Designing a nanobody against arsenate reductase

A loop histidine marks this site on arsenate reductase from Pseudomonadota, with an aspartate and a proline on either side and a helical patch of leucines and glutamate nearby. The binder is a 125-residue nanobody. Structures and outcomes alike are computed, with shifts in binding reflecting how a structure prediction model rates each variant's interface.

Target sequence: MPEIKIFHNPRCSKSRAALSLLEERGIAAEVVKYLDTPPDLSELKDIFNKLGLASARGMMRVKDDLYKELGLDNPNLDNDALLRAIADHPALLERPIVLANGKAAVGRPLENIEAVL

Starting nanobody: QVQLQESGGGLVQAGGSLRLSCAASGRIYRGSAMGWFRQAPGKEREFVAAIYLSLGTTKYVDSVKGRFTISRDNSKNTVYLEMNSLKPEDTAVYYCGATRRSTGKISDPDSYDYWGQGTQVTVSS

Here is the predicted structure of the unmutated complex.
Amino acid sequence: MPEIKIFHNPRCSKSRAALSLLEERGIAAEVVKYLDTPPDLSELKDIFNKLGLASARGMMRVKDDLYKELGLDNPNLDNDALLRAIADHPALLERPIVLANGKAAVGRPLENIEAVL
Amino acid sequence: QVQLQESGGGLVQAGGSLRLSCAASGRIYRGSAMGWFRQAPGKEREFVAAIYLSLGTTKYVDSVKGRFTISRDNSKNTVYLEMNSLKPEDTAVYYCGATRRSTGKISDPDSYDYWGQGTQVTVSS
Repeated sequence: MPEIKIFHNPRCSKSRAALSLLEERGIAAEVVKYLDTPPDLSELKDIFNKLGLASARGMMRVKDDLYKELGLDNPNLDNDALLRAIADHPALLERPIVLANGKAAVGRPLENIEAVL
Repeated sequence: QVQLQESGGGLVQAGGSLRLSCAASGRIYRGSAMGWFRQAPGKEREFVAAIYLSLGTTKYVDSVKGRFTISRDNSKNTVYLEMNSLKPEDTAVYYCGATRRSTGKISDPDSYDYWGQGTQVTVSS
């Protein structure tokens, strides 16, 4: 049986929309409030691989002030360094992210989530 | 639970140098920042410098740029403030602070959850 998980921030409208989509579909997803229960580096690497990203920036809030403050736009930083930064600074994680059926999607736009269900 | 202990303060002539240390006991979250603030008599505590423990990214108040350097030694849970070209205006009690959580507001004293007792720096003219 596929495990369905959503990395969720209740204060984010797109994250709430993704949770509502799952609920409307009758999907019983594990809700991870990642600011309260941050994913560790191992879990972040799993998300990265399931998203199929070339750059970990695809799962980061690159317009956030913290991203800029930490100097994460430096092109010499590799994906391991970027994932470690998310582990150390969970607010950097882009949201929502849904893990389903061995795949992952960033719900921006929300329709990306439907593709992995 | 984190306790912070400052050291290295003292009396120095203008133009001189001091090195402050802040040792943390207890578990420091790797996403935390540690920083230095100072308070002169009759003034509010003001930001001096801070460092993110993760990447070592630093921030300074403009009045100390080029004169003060903050650094960290994560193996010792210690941050340092190297103060050069000291001026009488730098006279203050210097406090070390640490954040409990990740924050981008490391110049804001309200972001800091742990504080040391302070160490006096006096710069004579």

Numbering is sequential along each chain and follows no antibody scheme. All changes are in the binder, and each trial is made from and compared with the running best.

At the start, Y29 in CDR1 hydrogen-bonds to the backbone of target D88, and R30 forms a salt bridge with its side chain. In CDR2, Y52 lies against target L66, E69, L70 and H89, L55 meets target L72, and T57 hydrogen-bonds to the target L70 backbone. S54 and, in CDR3, S102 both hydrogen-bond to target H89.

Trial 1 changes G to H at position 31 and Y to M at position 52, and is predicted to weaken binding greatly. G31 sits at the edge of target D88 and H89, where a ring may not fit, and methionine lacks the flat face of Y52. The variant has no reliable pose, so its contacts are unknown.

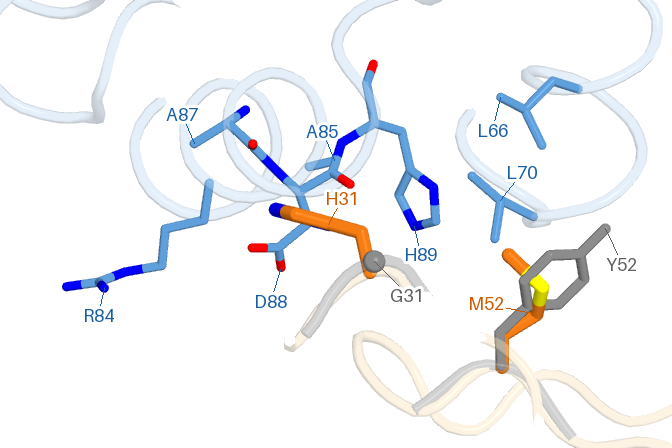
Y to M at 52 and G to H at 31, overlaid on the earlier pose near target L66, L70, D88 and H89, with old side chains gray, new ones orange and target residues blue. These views use one predicted model apiece and draw its polar contacts as dashes; the description keeps to bonds found in a majority of the models.

Trial 2 combines Y to E at position 29, Y to W at position 52 and K to F at position 59. Predicted affinity decreases sharply, and no convincing complex forms. Glutamate may be repelled by target D88, tryptophan may crowd the Y52 site, and phenylalanine removes a positive charge near target E69.

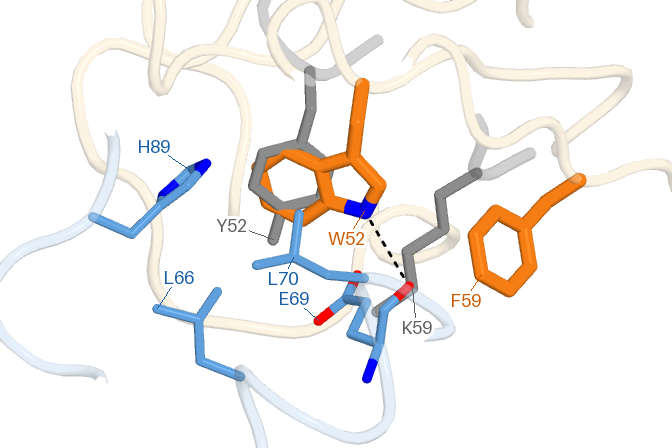
Y to W at 52 and K to F at 59, beside target L66, E69, L70 and H89.

In trial 3, Y to F at position 52, T to V at position 57 and G to Y at position 104 are computed to be unfavorable. F52 keeps target E69 and L70 but loses L66 and H89. Valine still touches target L70 but has no hydroxyl, and the backbone hydrogen bond disappears. New contacts from Y104 to target D65, L66 and E69, and from K59 to E69, apparently do not compensate.

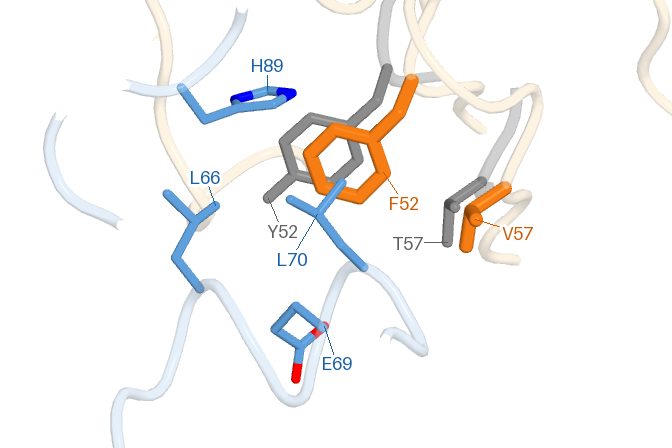
Y to F at 52 and T to V at 57, with target L66, E69, L70 and H89.

Trial 4 makes T to S at position 57, G to S at position 104 and D to A at position 113, and the predicted effect is positive. S57 still rests on target L70, while its hydrogen bond moves to the backbone of target E69. S104 settles against target D65 and L66, where glycine only grazed the surface. Position 113 has no lasting contact before or after. The serines may suit a close approach to the helix, though neither is tested alone. This variant becomes the running best.

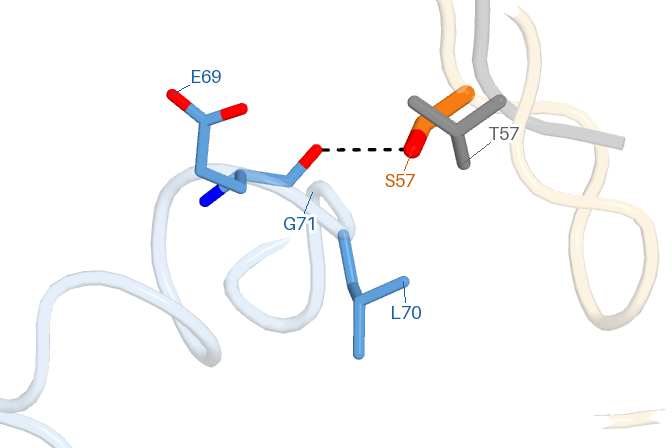
T to S at 57, next to target E69, L70 and G71.

Trial 5, with R to D at position 30, S to H at position 102 and S to N at position 104, is predicted to be highly damaging. The pose becomes uncertain. Aspartate replaces the salt-bridge partner of target D88 with a like charge, a plausible cause, although the serines facing target H89 and L66 also go.

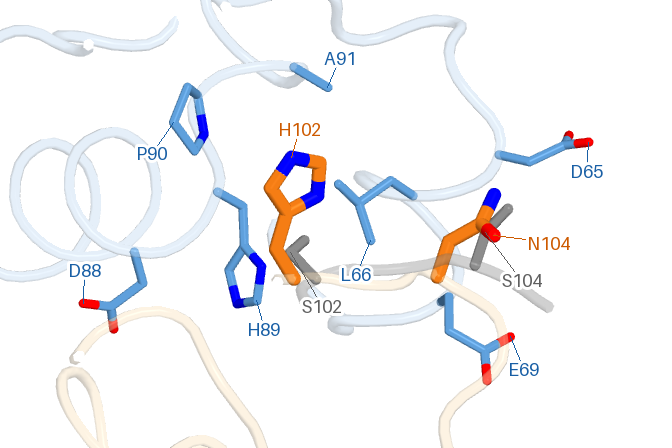
S to H at 102 and S to N at 104, near target D65, L66, D88 and H89.

For trial 6, the changes are Y to F at position 29, G to R at position 31 and S to R at position 54. The predicted effect is strongly negative, with no dependable pose. Two long arginines may overfill the space beside target D88 and H89, and the S54 hydroxyl that bonded to H89 is gone.

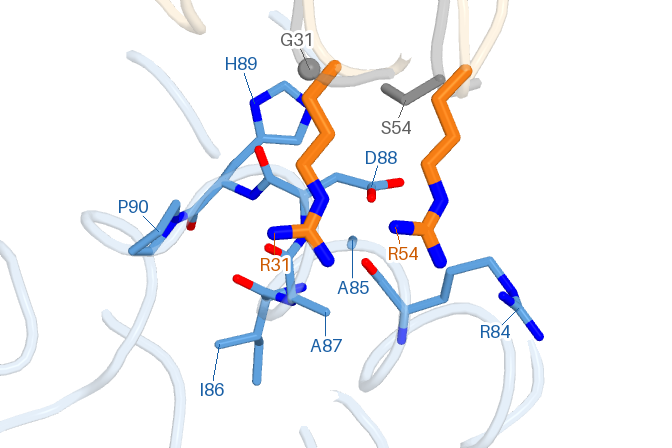
S to R at 54 and G to R at 31, overlaid on the earlier pose by target R84, D88 and H89.

Trial 7 brings Y to E at position 52, T to D at position 103 and I to V at position 106. Predicted affinity decreases steeply, and the binder cannot be placed with confidence. T103 and I106 only brushed the target, so suspicion falls on E52, which puts a negative charge between the target leucines and E69.

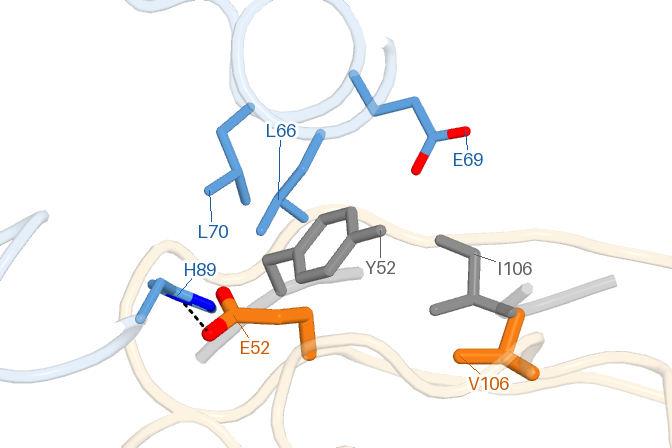
Y to E at 52 and I to V at 106, facing target L66, E69, L70 and H89.

L to A at position 55 and S to K at position 57, in trial 8, are computed to be very unfavorable. No firm pose remains. Alanine probably cannot reach target L72, and lysine is a poor substitute for a short hydroxyl next to the target backbone.

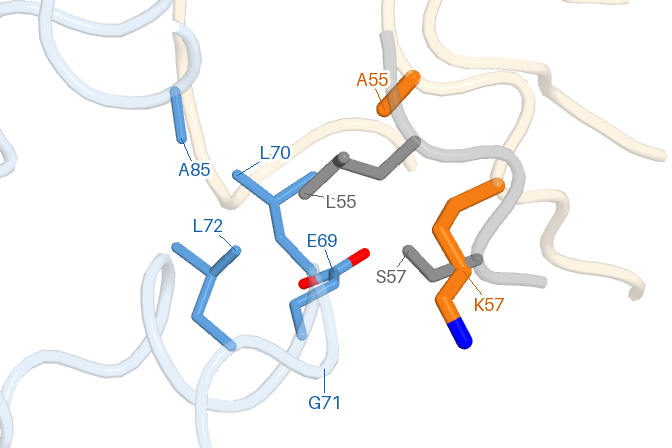
S to K at 57 and L to A at 55, near target E69, L70 and L72.

Trial 9 changes Y to M at position 29, G to S at position 31 and Y to F at position 52, and is predicted to weaken binding severely. The pose is unresolved. Methionine cannot reproduce the Y29 hydroxyl's hydrogen bonding, and serine adds bulk near target H89, but the contacts do not explain so large a loss.

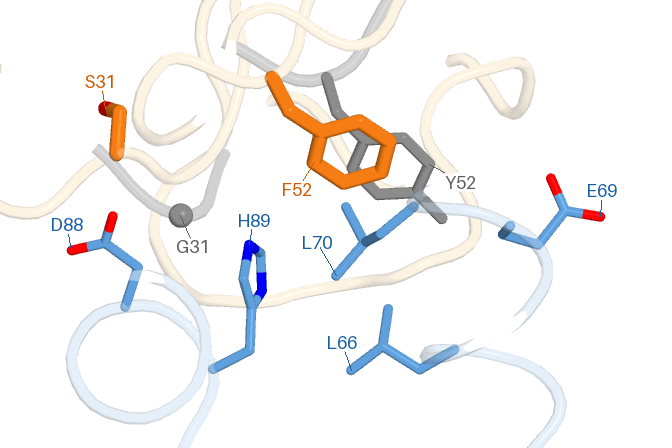
Y to F at 52 and G to S at 31, with target L66, L70, D88 and H89.

Trial 10 pairs S to F at position 57 with S to T at position 104. The predicted effect is heavily negative, leaving no trustworthy pose. Phenylalanine cannot keep the serine's hydrogen bond to target E69, and the branched threonine may fit poorly against target D65 and L66.

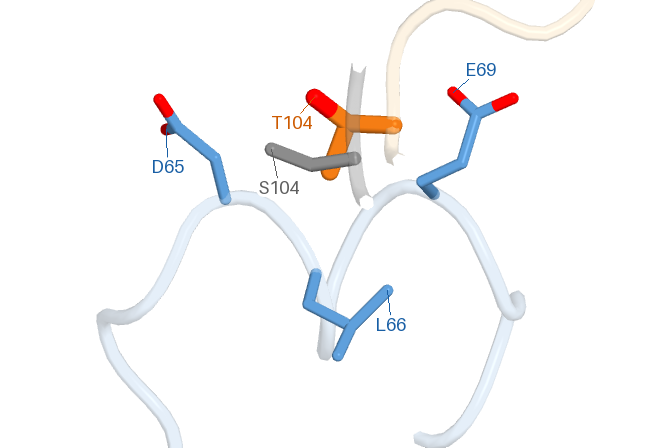
S to T at 104, beside target D65, L66 and E69.

In trial 11, R to N at position 30, S to D at position 57 and S to Q at position 104 are predicted to be very damaging. The model finds no settled arrangement. The salt bridge to target D88 loses its positive partner, an acid arrives beside target E69, and a longer side chain faces target L66.

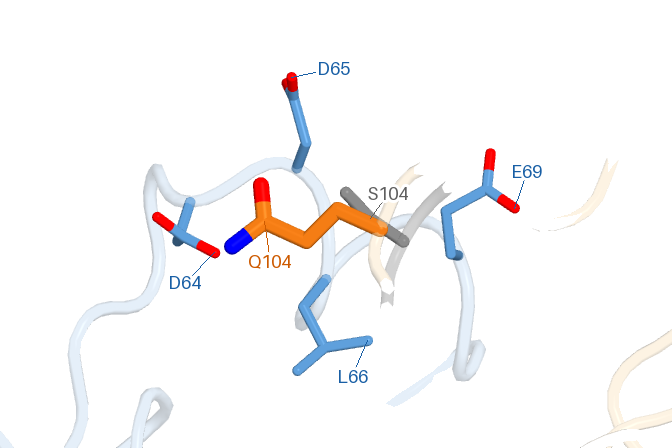
S to Q at 104, overlaid on the earlier pose near target D65, L66 and E69.

With S to H at position 54 and S to N at position 57, trial 12 is computed to be strongly unfavorable. Its pose is unreliable. Both replacements can form hydrogen bonds, which suggests that size or geometry matters at target H89, at the target E69 backbone, or at both.

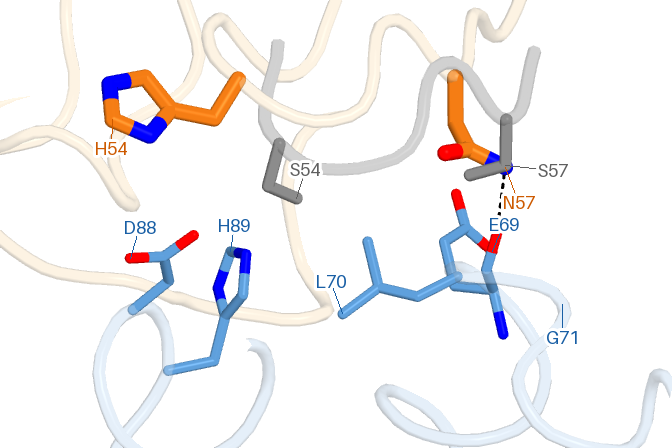
S to N at 57 and S to H at 54, by target E69, L70, D88 and H89.

Trial 13 makes Y to W at position 29 and S to P at position 57, and predicted affinity decreases. W29 trades the backbone hydrogen bond to target D88 for packing against D88 and P90. P57 still touches target L70 but cannot donate a hydrogen bond, and the running best's salt bridge from K59 to target E69 is also lost. The added packing seems not to repay these polar contacts.

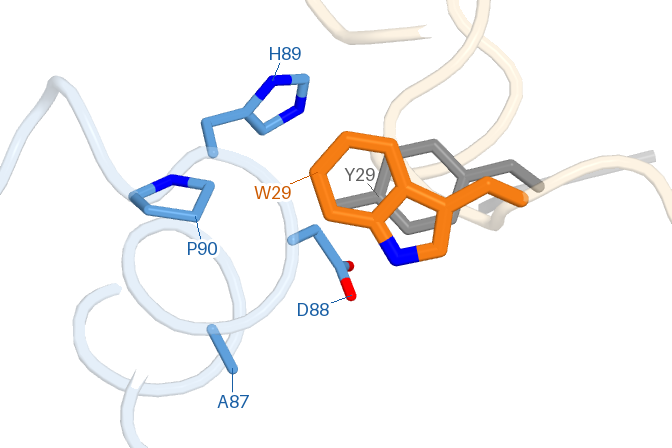
Y to W at 29, against target A87, D88, H89 and P90.

Trial 14 combines R to Y at position 30, S to L at position 102 and S to K at position 104. It is predicted to weaken binding drastically, with no credible pose. Both serines give way to longer residues, and, as in trials 5 and 11, the loss of arginine opposite target D88 is a likely contributor.

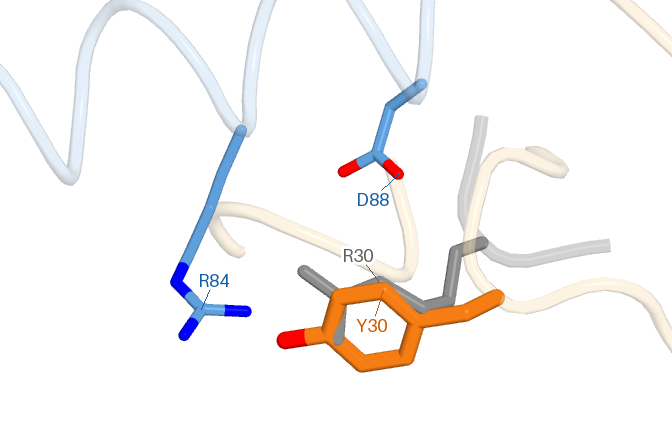
R to Y at 30, near target R84 and D88.

Trial 15 changes S to F at position 102 and T to D at position 103, and is predicted to be advantageous. F102 gives up the hydrogen bond to target H89 and instead lies against target P38, D88 and P90. Proline rings are good partners for an aromatic face, and D103 has no steady contact, so F102 is the likelier source of the gain. Histidine and leucine here came with the loss of R30, which may have masked their effect. Elsewhere, S57 bonds to the target L70 backbone, Y29 loses its bond to target D88, and S104 leaves target D65. Both changes are carried forward.

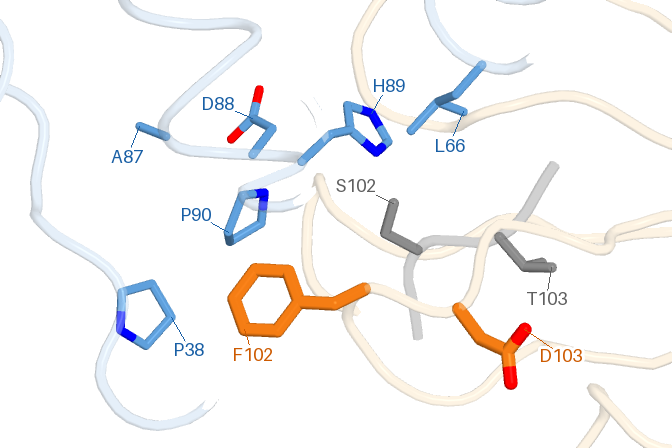
S to F at 102 and T to D at 103, with target P38, L66, D88 and P90.

Trial 16 makes S to I at position 57, F to S at position 102 and S to Y at position 104. Predicted affinity decreases markedly, and the pose is in doubt. The ring on the target prolines is gone, but earlier designs held their pose with S102, so the bulkier residues facing target L70 and L66 probably contribute.

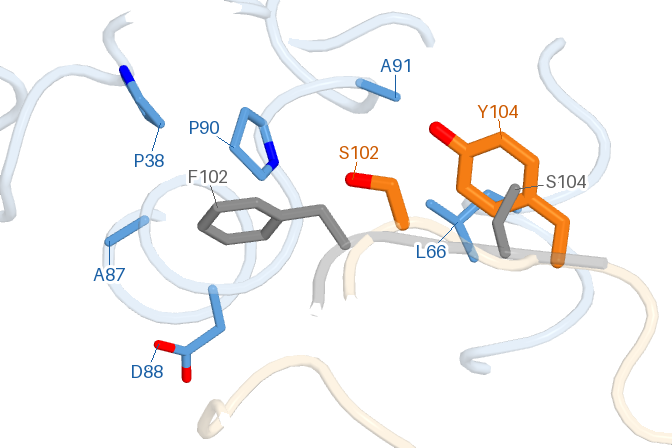
F to S at 102 and S to Y at 104, near target P38, L66, D88 and P90.

In trial 17, Y to A at position 52 and L to Y at position 55 are computed to be highly unfavorable. No clear pose emerges. Alanine removes the ring spanning target L66, E69, L70 and H89, along with its hydrogen bond to E69 in the running best. A larger residue at 55, on the fringe of target L70 and L72, evidently cannot make up for it.

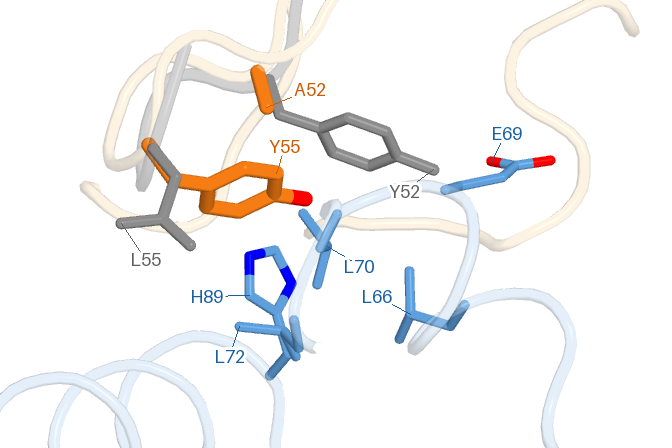
L to Y at 55 and Y to A at 52, overlaid on the earlier pose by target L66, L70, L72 and H89.

Trial 18 changes Y to F at position 52 and K to R at position 59, and is predicted to strengthen binding. F52 loses the hydrogen bond to target E69 but keeps the same packing, while R59 retains the salt bridge to E69. Arginine's broad charged group may engage the carboxylate better, making the hydroxyl dispensable. F52 also appears in the weaker trials 3 and 9, so its value may depend on its neighbors. Both changes are kept.

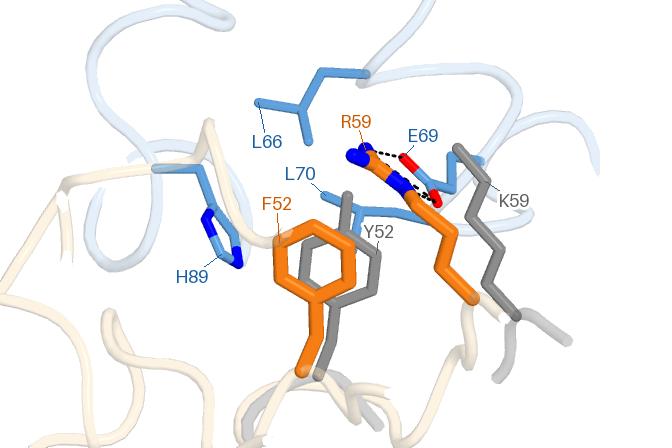
Y to F at 52 and K to R at 59, beside target L66, E69, L70 and H89.

The trial 18 design is the best overall, with a confidently modelled interface and much stronger predicted binding than the start. It carries F52, S57, R59, F102, D103, S104 and A113.

Final nanobody: QVQLQESGGGLVQAGGSLRLSCAASGRIYRGSAMGWFRQAPGKEREFVAAIFLSLGSTRYVDSVKGRFTISRDNSKNTVYLEMNSLKPEDTAVYYCGATRRFDSKISDPDSYAYWGQGTQVTVSS

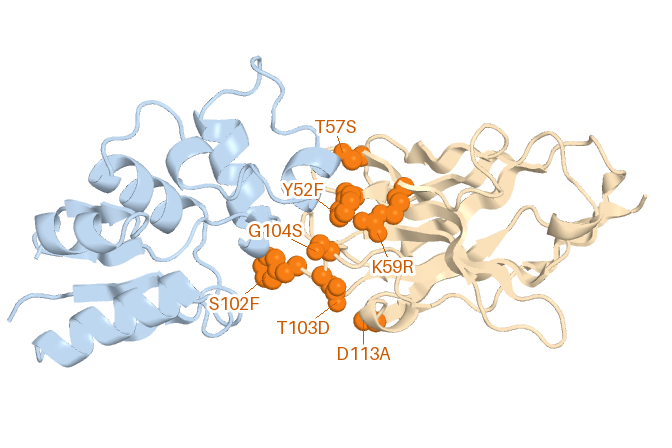
The final complex, with the target pale blue, the binder pale orange and the side chains that differ from the start as orange spheres.

For this target, the predictions favor two aromatic contacts flanked by positive charges. Binder position 52 suits phenylalanine or tyrosine over target L66, E69, L70 and H89, and position 102 suits phenylalanine against target P38 and P90. Arginines at 30 and 59 pair with target D88 and E69. Small serines suit position 54 at target H89, position 57 at the target E69 and L70 backbone, and position 104 at target L66, while leucine at 55 covers target L72.

The predictions disfavor acids facing target D88 or E69, loss of R30 or the ring at 52, replacement of G31, and bulk at 54, 57 or 104. Because every trial combines changes, these preferences remain inferences about the individual positions.